How can a small protein grip a surface that is part greasy, part charged and rich in backbone groups seeking hydrogen bonds? That is the problem posed by this site on a single-stranded DNA-binding protein from Erysipelotrichaceae, approached here with a 90-residue minibinder.

Target sequence: MNQFCLVGKIASLPDLAVSKSGWKSCNVLLEVERPFTNSKGIYESDLINLEVWRGAAETLCAAARLGSWITARGRIQASRPHEREGTSNPCYTLVAEKIEYIH

Starting binder: QEFSFSFYGIPSSGVMPVEYKGKKYALSYSQYENENGDVVLKVNAFLYEDGKIVKDARDSIKYKDFDSLDEDKIEDELEKKFNKLIKELQ

Backbone model:
Amino acid sequence: MNQFCLVGKIASLPDLAVSKSGWKSCNVLLEVERPFTNSKGIYESDLINLEVWRGAAETLCAAARLGSWITARGRIQASRPHEREGTSNPCYTLVAEKIEYIH
Amino acid sequence: QEFSFSFYGIPSSGVMPVEYKGKKYALSYSQYENENGDVVLKVNAFLYEDGKIVKDARDSIKYKDFDSLDEDKIEDELEKKFNKLIKELQ
Repeated sequence: MNQFCLVGKIASLPDLAVSKSGWKSCNVLLEVERPFTNSKGIYESDLINLEVWRGAAETLCAAARLGSWITARGRIQASRPHEREGTSNPCYTLVAEKIEYIH
Repeated sequence: QEFSFSFYGIPSSGVMPVEYKGKKYALSYSQYENENGDVVLKVNAFLYEDGKIVKDARDSIKYKDFDSLDEDKIEDELEKKFNKLIKELQ
């Protein structure tokens, strides 16, 4: 099983990228509040990048507004690791497969 | 007093939490290729107060022949953009 589910606010507007072969994609930042408080009683937020493909990317680029709420479901993929001092650190990409726009 | 960082093989996107002069920021970048084959690096900075984003700033860099460029020069220009954005948020 490889799934994520997030609810959050759009923190940056996506830009549609089109490859030479016509594949479409975009990246969007989602602000997601943690469901628990820190030691000072404050709910902190995380910025999470979502990678979106094809028709979902087109729809998101057309519909996205800063501060709009969405749900995102998809899979976590390993990305190319960064090399530093003889070690590789794994990087991960969240690929959104379904996005719902909250009214 | 400027923020600095380094890359190896600039990834297509990233979000980096940073602390600078006692304030917390998130720096983000994304890379995409437009219809003309130009590579655009889209950069953002976000200022956190009490765990929430209270300000943001953005900028971009466009390259016509990205594959032939020196990675060190790309990193330098990106670093300059992030330092500019952090200054704008202060």

All structures are computed, and every binding change reflects a model's judgement of the interface rather than a measurement. Each step edits the incumbent, the best binder so far.

Q: True or false: Phe46→Ala + Tyr48→Phe + Gly51→Ala is predicted to outperform the starting design.

A: False, it should underperform, and no reliable pose emerges. In the incumbent, Phe46 on strand 3 rests against target Ala11, Leu29 and Leu47, Tyr48 grazes the surface, and loop residue Gly51 makes a backbone hydrogen bond with target Ser45. No single edit can be blamed.

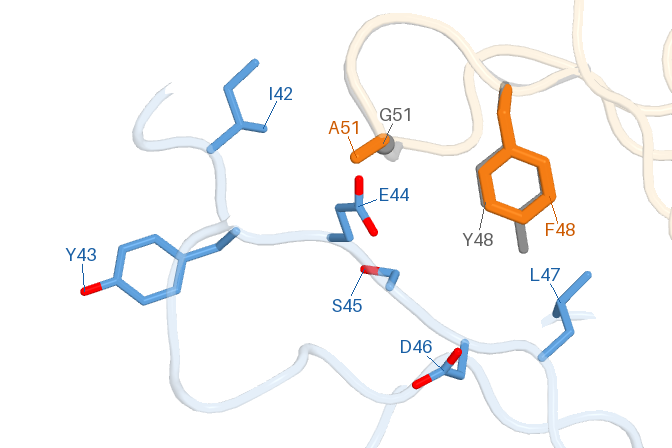
Tyr48→Phe and Gly51→Ala overlaid on the earlier pose near target Ser45 and Leu47, with old side chains gray, new ones orange and target residues blue. Only one of the repeated predictions is pictured each time, with dashes for its possible hydrogen bonds; the text goes by what most predictions agree on, which may be fewer bonds.

Q: Would swapping the incumbent for Glu33→Ile improve predicted binding?

A: No, it is a lateral change. The pose shifts, but either side chain on strand 2 only brushes target Ala17 and Val18. Glu33 stays.

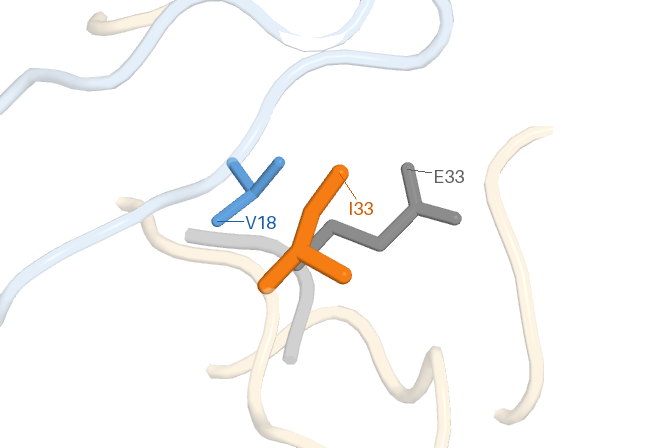
Glu33→Ile beside target Val18.

Q: Does Ala26→Gly + Tyr32→Phe + Phe46→Pro + Gly51→Arg gain or lose predicted affinity?

A: It loses affinity, and the model cannot place it with confidence. Ala26 had skimmed target Leu47, and Tyr32 had lain against target Asp15 and Ala17. Proline removes the Phe46 ring and suits strands poorly, though any of the edits could contribute.

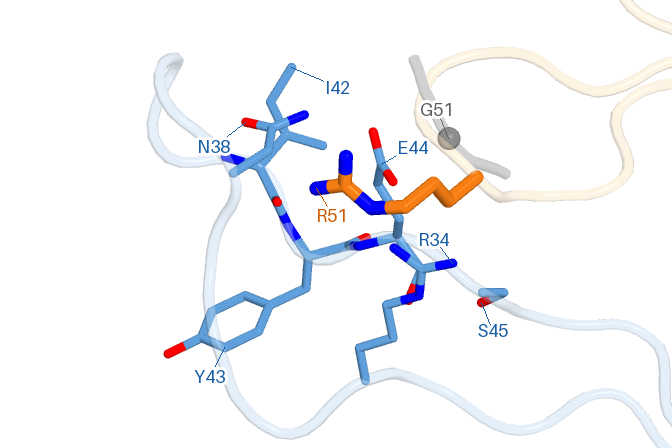
Gly51→Arg overlaid on the earlier pose near target Ile42, Glu44 and Ser45.

Q: Would Val15→Ile + Tyr32→Glu + Ile53→Leu help or hurt the modelled interaction?

A: Hurt, leaving no dependable pose. Val15 on strand 1 and Ile53 on strand 4 both touched target Leu47. Glutamate at 32 might be repelled by target Asp15, but that is not tested alone.

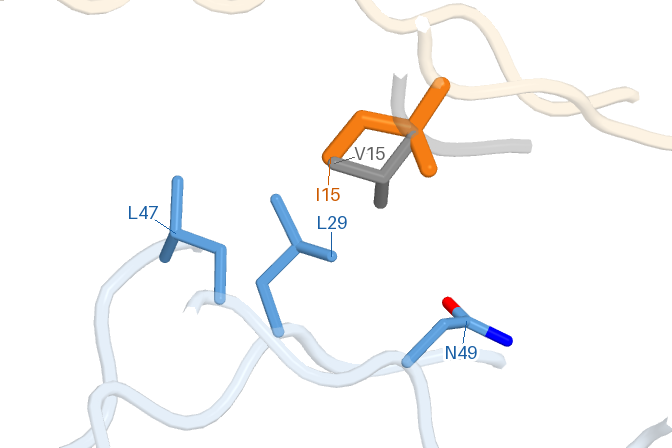
Val15→Ile overlaid on the earlier pose near target Leu29, Leu47 and Asn49.

Q: True or false: Pro11→Arg + Tyr32→Phe + Lys52→Arg should outperform the incumbent.

A: True, by a large predicted margin, and it becomes the incumbent. On strand 4, Arg52 keeps lysine's salt bridge to target Glu33, adds contact with target Ile42 and Tyr43, and hydrogen-bonds to the latter's backbone. Phe32 keeps tyrosine's contacts, while Arg11 finds no lasting partner. Arginine's broad guanidinium group is a plausible but unisolated cause.

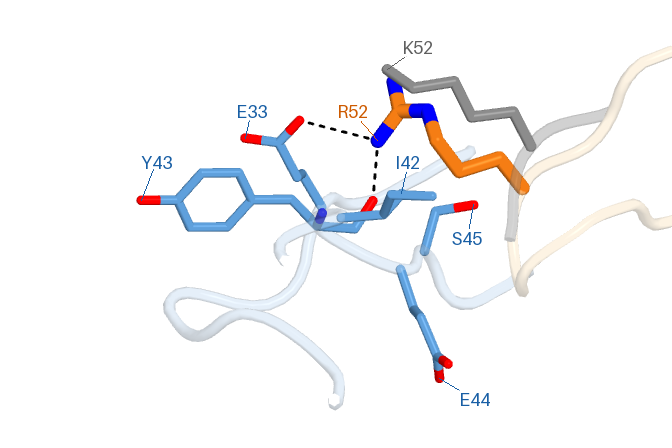
Lys52→Arg among target Glu33, Ile42 and Tyr43.

Q: Would adopting Arg11→Gln + Arg52→Gly + Glu75→Trp improve the computed interaction?

A: No, a setback, with a shifted pose. Gly52 gives up arginine's contacts, and Trp75 on the helix leans on target Arg84 where glutamate formed a salt bridge. Position 11 stays unengaged. The lost charge pairs may explain the decline.

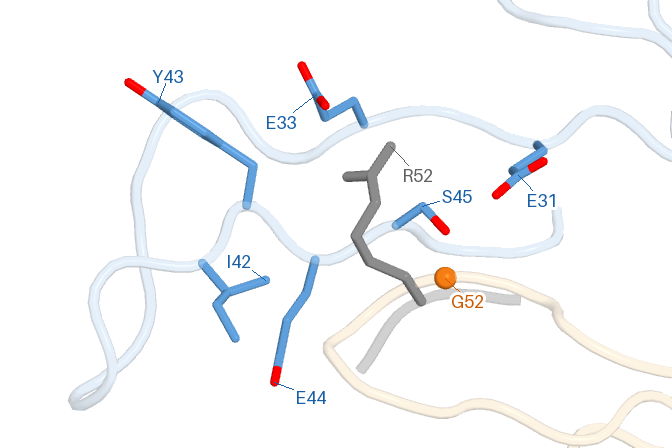
Arg52→Gly near target Glu31, Glu33 and Tyr43.

Q: Is Ser13→Ala + Glu33→Met + Phe46→Tyr + Arg52→Leu expected to gain or lose affinity?

A: It is expected to lose a great deal. Ala13 drops a hydrogen bond to target Asn49, Met33 loses the backbone bond with target Val18, and Leu52 retains only the contact with target Ile42. Tyr46 adds a hydrogen bond to the target's Ala11 backbone, but the combination still suffers.

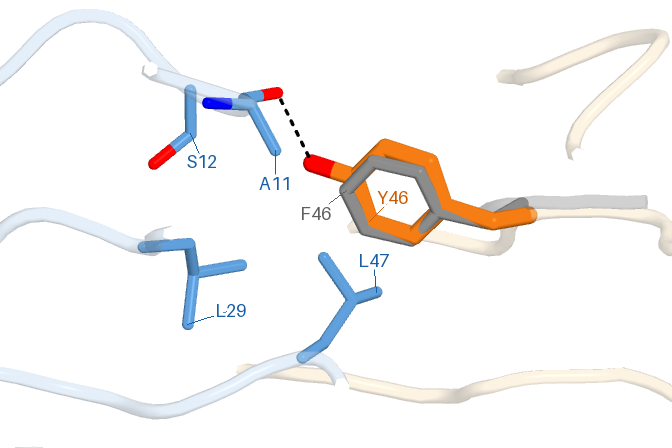
Phe46→Tyr beside target Ala11, Leu29 and Leu47.

Q: Would Gly51→Arg alone help or hurt predicted binding?

A: Hurt badly, with no trustworthy pose left. Glycine's backbone bond to target Ser45 may require a tight approach or a loop shape that side chains disfavor, which would also fit the earlier alanine variant.

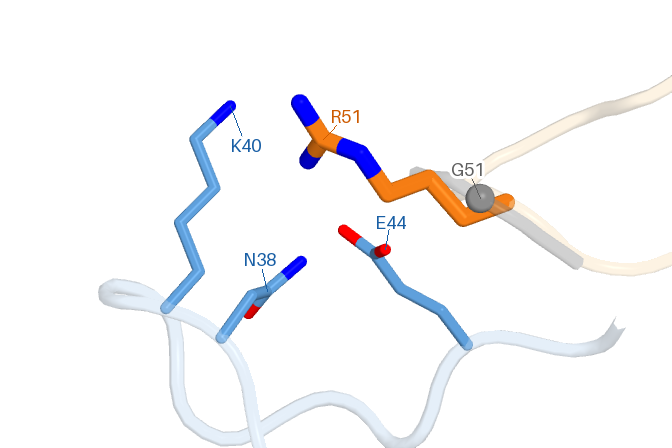
Gly51→Arg near target Asn38, Lys40 and Glu44.

Q: True or false: Arg52→His is predicted to beat the incumbent.

A: False, it falls far behind. In a shifted pose, histidine hydrogen-bonds to target Glu33 and the Tyr43 backbone, but the salt bridge and packing vanish. Arginine's reach and charge appear to matter in this design.

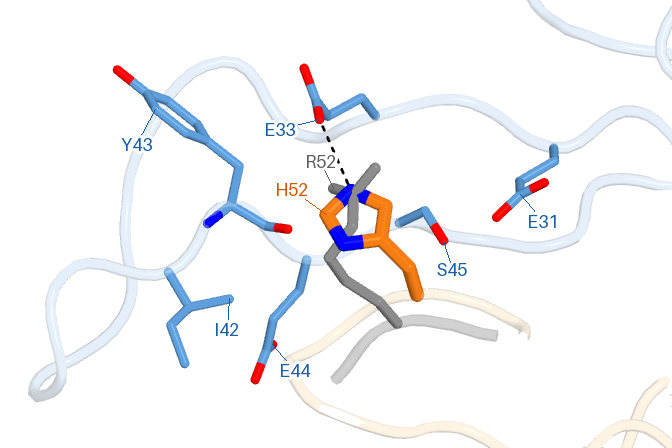
Arg52→His near target Glu33, Ile42 and Tyr43.

Q: Would switching to Asn34→Met improve modelled binding?

A: No, a setback. Asn34 on strand 2 only grazes target Leu16, and methionine makes no stable contact. So small a difference does not explain the loss.

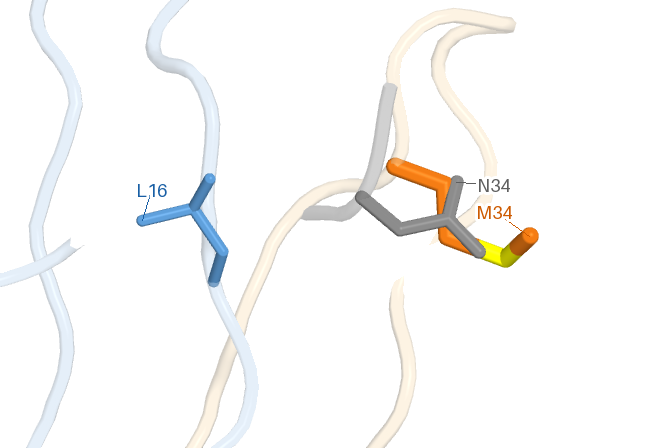
Asn34→Met near target Leu16.

Q: Does predicted affinity rise or fall with Ser30→Asn?

A: It rises, and Asn30 is carried forward. Serine on strand 2 had no steady partner, whereas the longer amide hydrogen-bonds to target Asn27. That bond probably outweighs the packing lost between binder Lys42 and target Asp15.

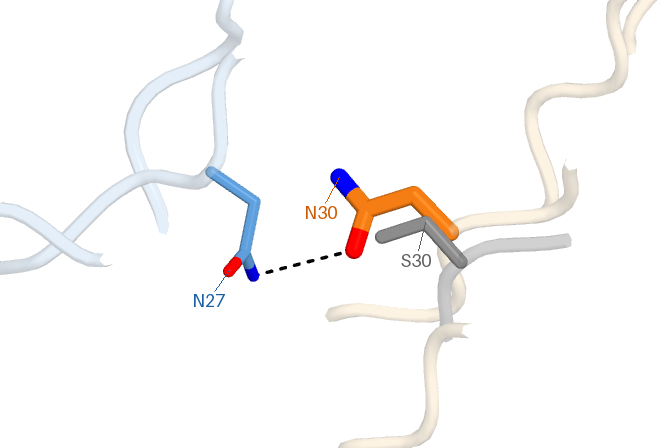
Ser30→Asn beside target Asn27.

Q: Is Tyr48→Trp expected to help or hurt?

A: Hurt. Where tyrosine made only light contact, tryptophan hydrogen-bonds to target Ser45 and presses against target Leu47. However, binder Arg52 loses its bonds to target Glu33 and Tyr43 and its contact with Ile42, so the local gain seems to cost more elsewhere.

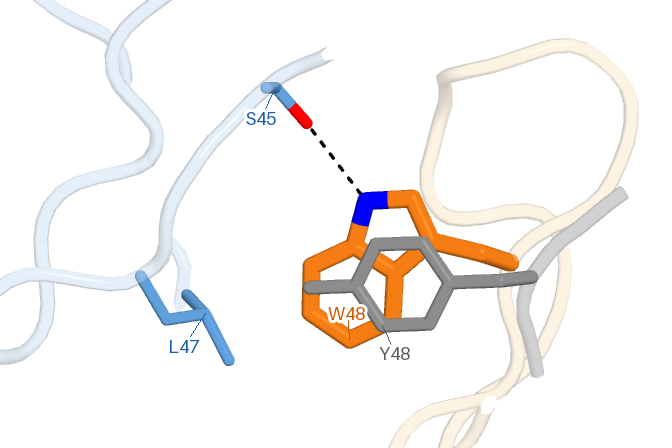
Tyr48→Trp beside target Ser45 and Leu47.

Q: True or false: Ser13→Leu + Val15→Tyr + Asn44→Ser + Ile53→Leu should outperform the incumbent.

A: False, it is predicted to do far worse and has no credible pose. Ser13 and Asn44 made only glancing contacts, while Val15 met target Leu29 and Ile53 met target Glu31 and Leu47. Added bulk on strand 1 may crowd the interface, though Leu53 also appeared in an earlier loss.

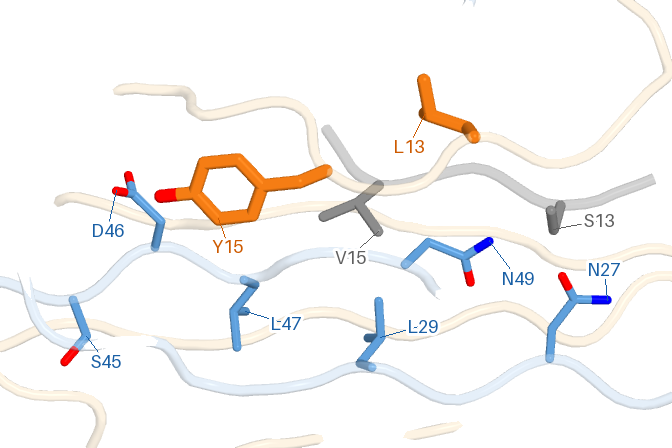
Val15→Tyr and Ser13→Leu near target Asn27, Leu29, Leu47 and Asn49.

Q: Would trading the incumbent for Phe46→Ile improve predicted binding?

A: No, a large setback. Isoleucine hardly reaches target Ala11, Leu29 and Leu47, and salt bridges from binder Asp50 and Arg52 disappear. Being hydrophobic is apparently not enough: this patch seems to need the ring's breadth.

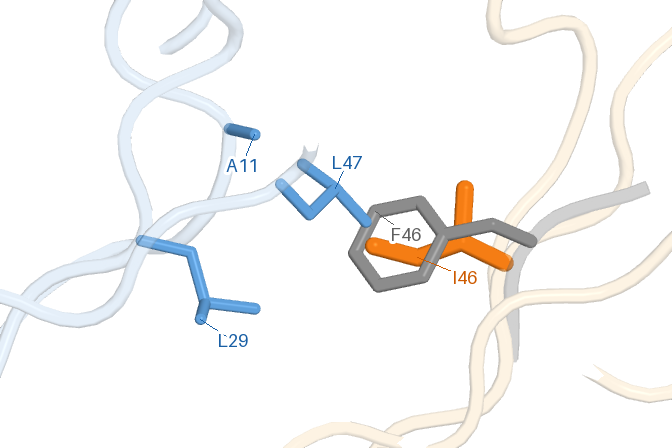
Phe46→Ile facing target Ala11, Leu29 and Leu47.

Q: Does Tyr8→Gln + Asn30→Gln + Asn34→Gly gain or lose modelled affinity?

A: It loses heavily, and its placement is uncertain. The edits remove a loop ring that rested on target His82, lengthen the amide bonded to target Asn27, and put flexible glycine in a strand. Their effects cannot be separated.

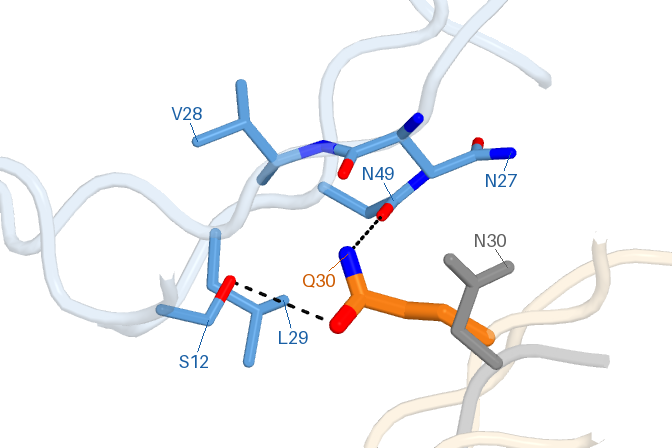
Asn30→Gln near target Asn27, Leu29 and Asn49.

Q: Would Asn30→His + Arg58→Glu + Glu71→Tyr help or hurt the computed interaction?

A: Hurt. His30 keeps the hydrogen bond to target Asn27 and adds packing, while positions 58 and 71 lose only faint contacts, with target Ala11, Leu66 and Arg84. These contacts leave the decline unexplained.

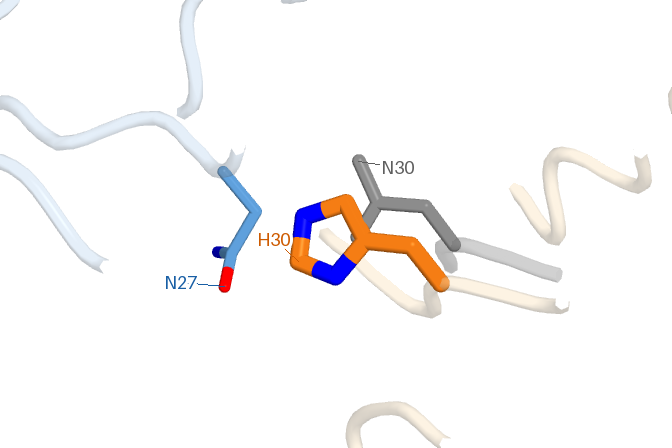
Asn30→His beside target Asn27.

Q: True or false: Asn34→Lys + Asn44→Glu + Tyr48→Trp + Asp50→Gly is predicted to outperform the incumbent.

A: True, and all four edits are kept. In a shifted pose, Glu44 on strand 3 hydrogen-bonds to target Ser12, which asparagine only brushed. Trp48 bonds to target Ser45, now including its backbone, and rests on target Leu47. Lys34 stays peripheral, while Gly50 and Arg52 lack the former salt bridges to target Lys40 and Glu33. Trp48 was unfavorable alone, so its value may depend on its companions, perhaps a more pliable loop.

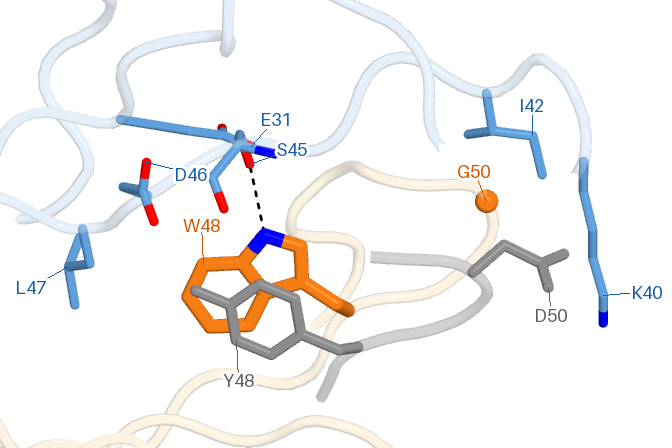
Tyr48→Trp and Asp50→Gly near target Lys40, Ile42, Ser45 and Leu47.

This last variant is the overall best, with a confidently modelled interface and far better predicted binding than the start. It carries Pro11→Arg + Ser30→Asn + Tyr32→Phe + Asn34→Lys + Asn44→Glu + Tyr48→Trp + Asp50→Gly + Lys52→Arg.

Final binder: QEFSFSFYGIRSSGVMPVEYKGKKYALSYNQFEKENGDVVLKVEAFLWEGGRIVKDARDSIKYKDFDSLDEDKIEDELEKKFNKLIKELQ

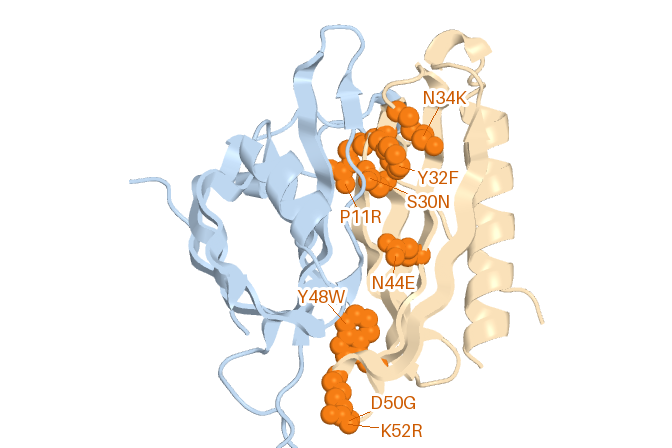
The final complex, with the target pale blue, the binder pale orange and side chains that differ from the start as orange spheres.

For this target, the predictions favor phenylalanine at binder position 46 over the target's Ala11, Leu29 and Leu47, glycine at 51 beside target Ser45, and asparagine at 30 facing target Asn27. Around them, the final model has branched hydrophobic side chains at 15 and 53, an aromatic ring at 32, lysine at 42 paired with target Asp15, and acidic helix residues at 72 and 75 paired with target Arg84.

Other preferences depend on context. Arginine at 52 is favored over histidine, although its salt bridge is absent in the final pose, and tryptophan at 48 is favored only alongside the edits at 34, 44 and 50. The predictions argue against shrinking the ring at 46, adding bulk at 51, placing methionine at 34, or judging a new contact without checking what it displaces.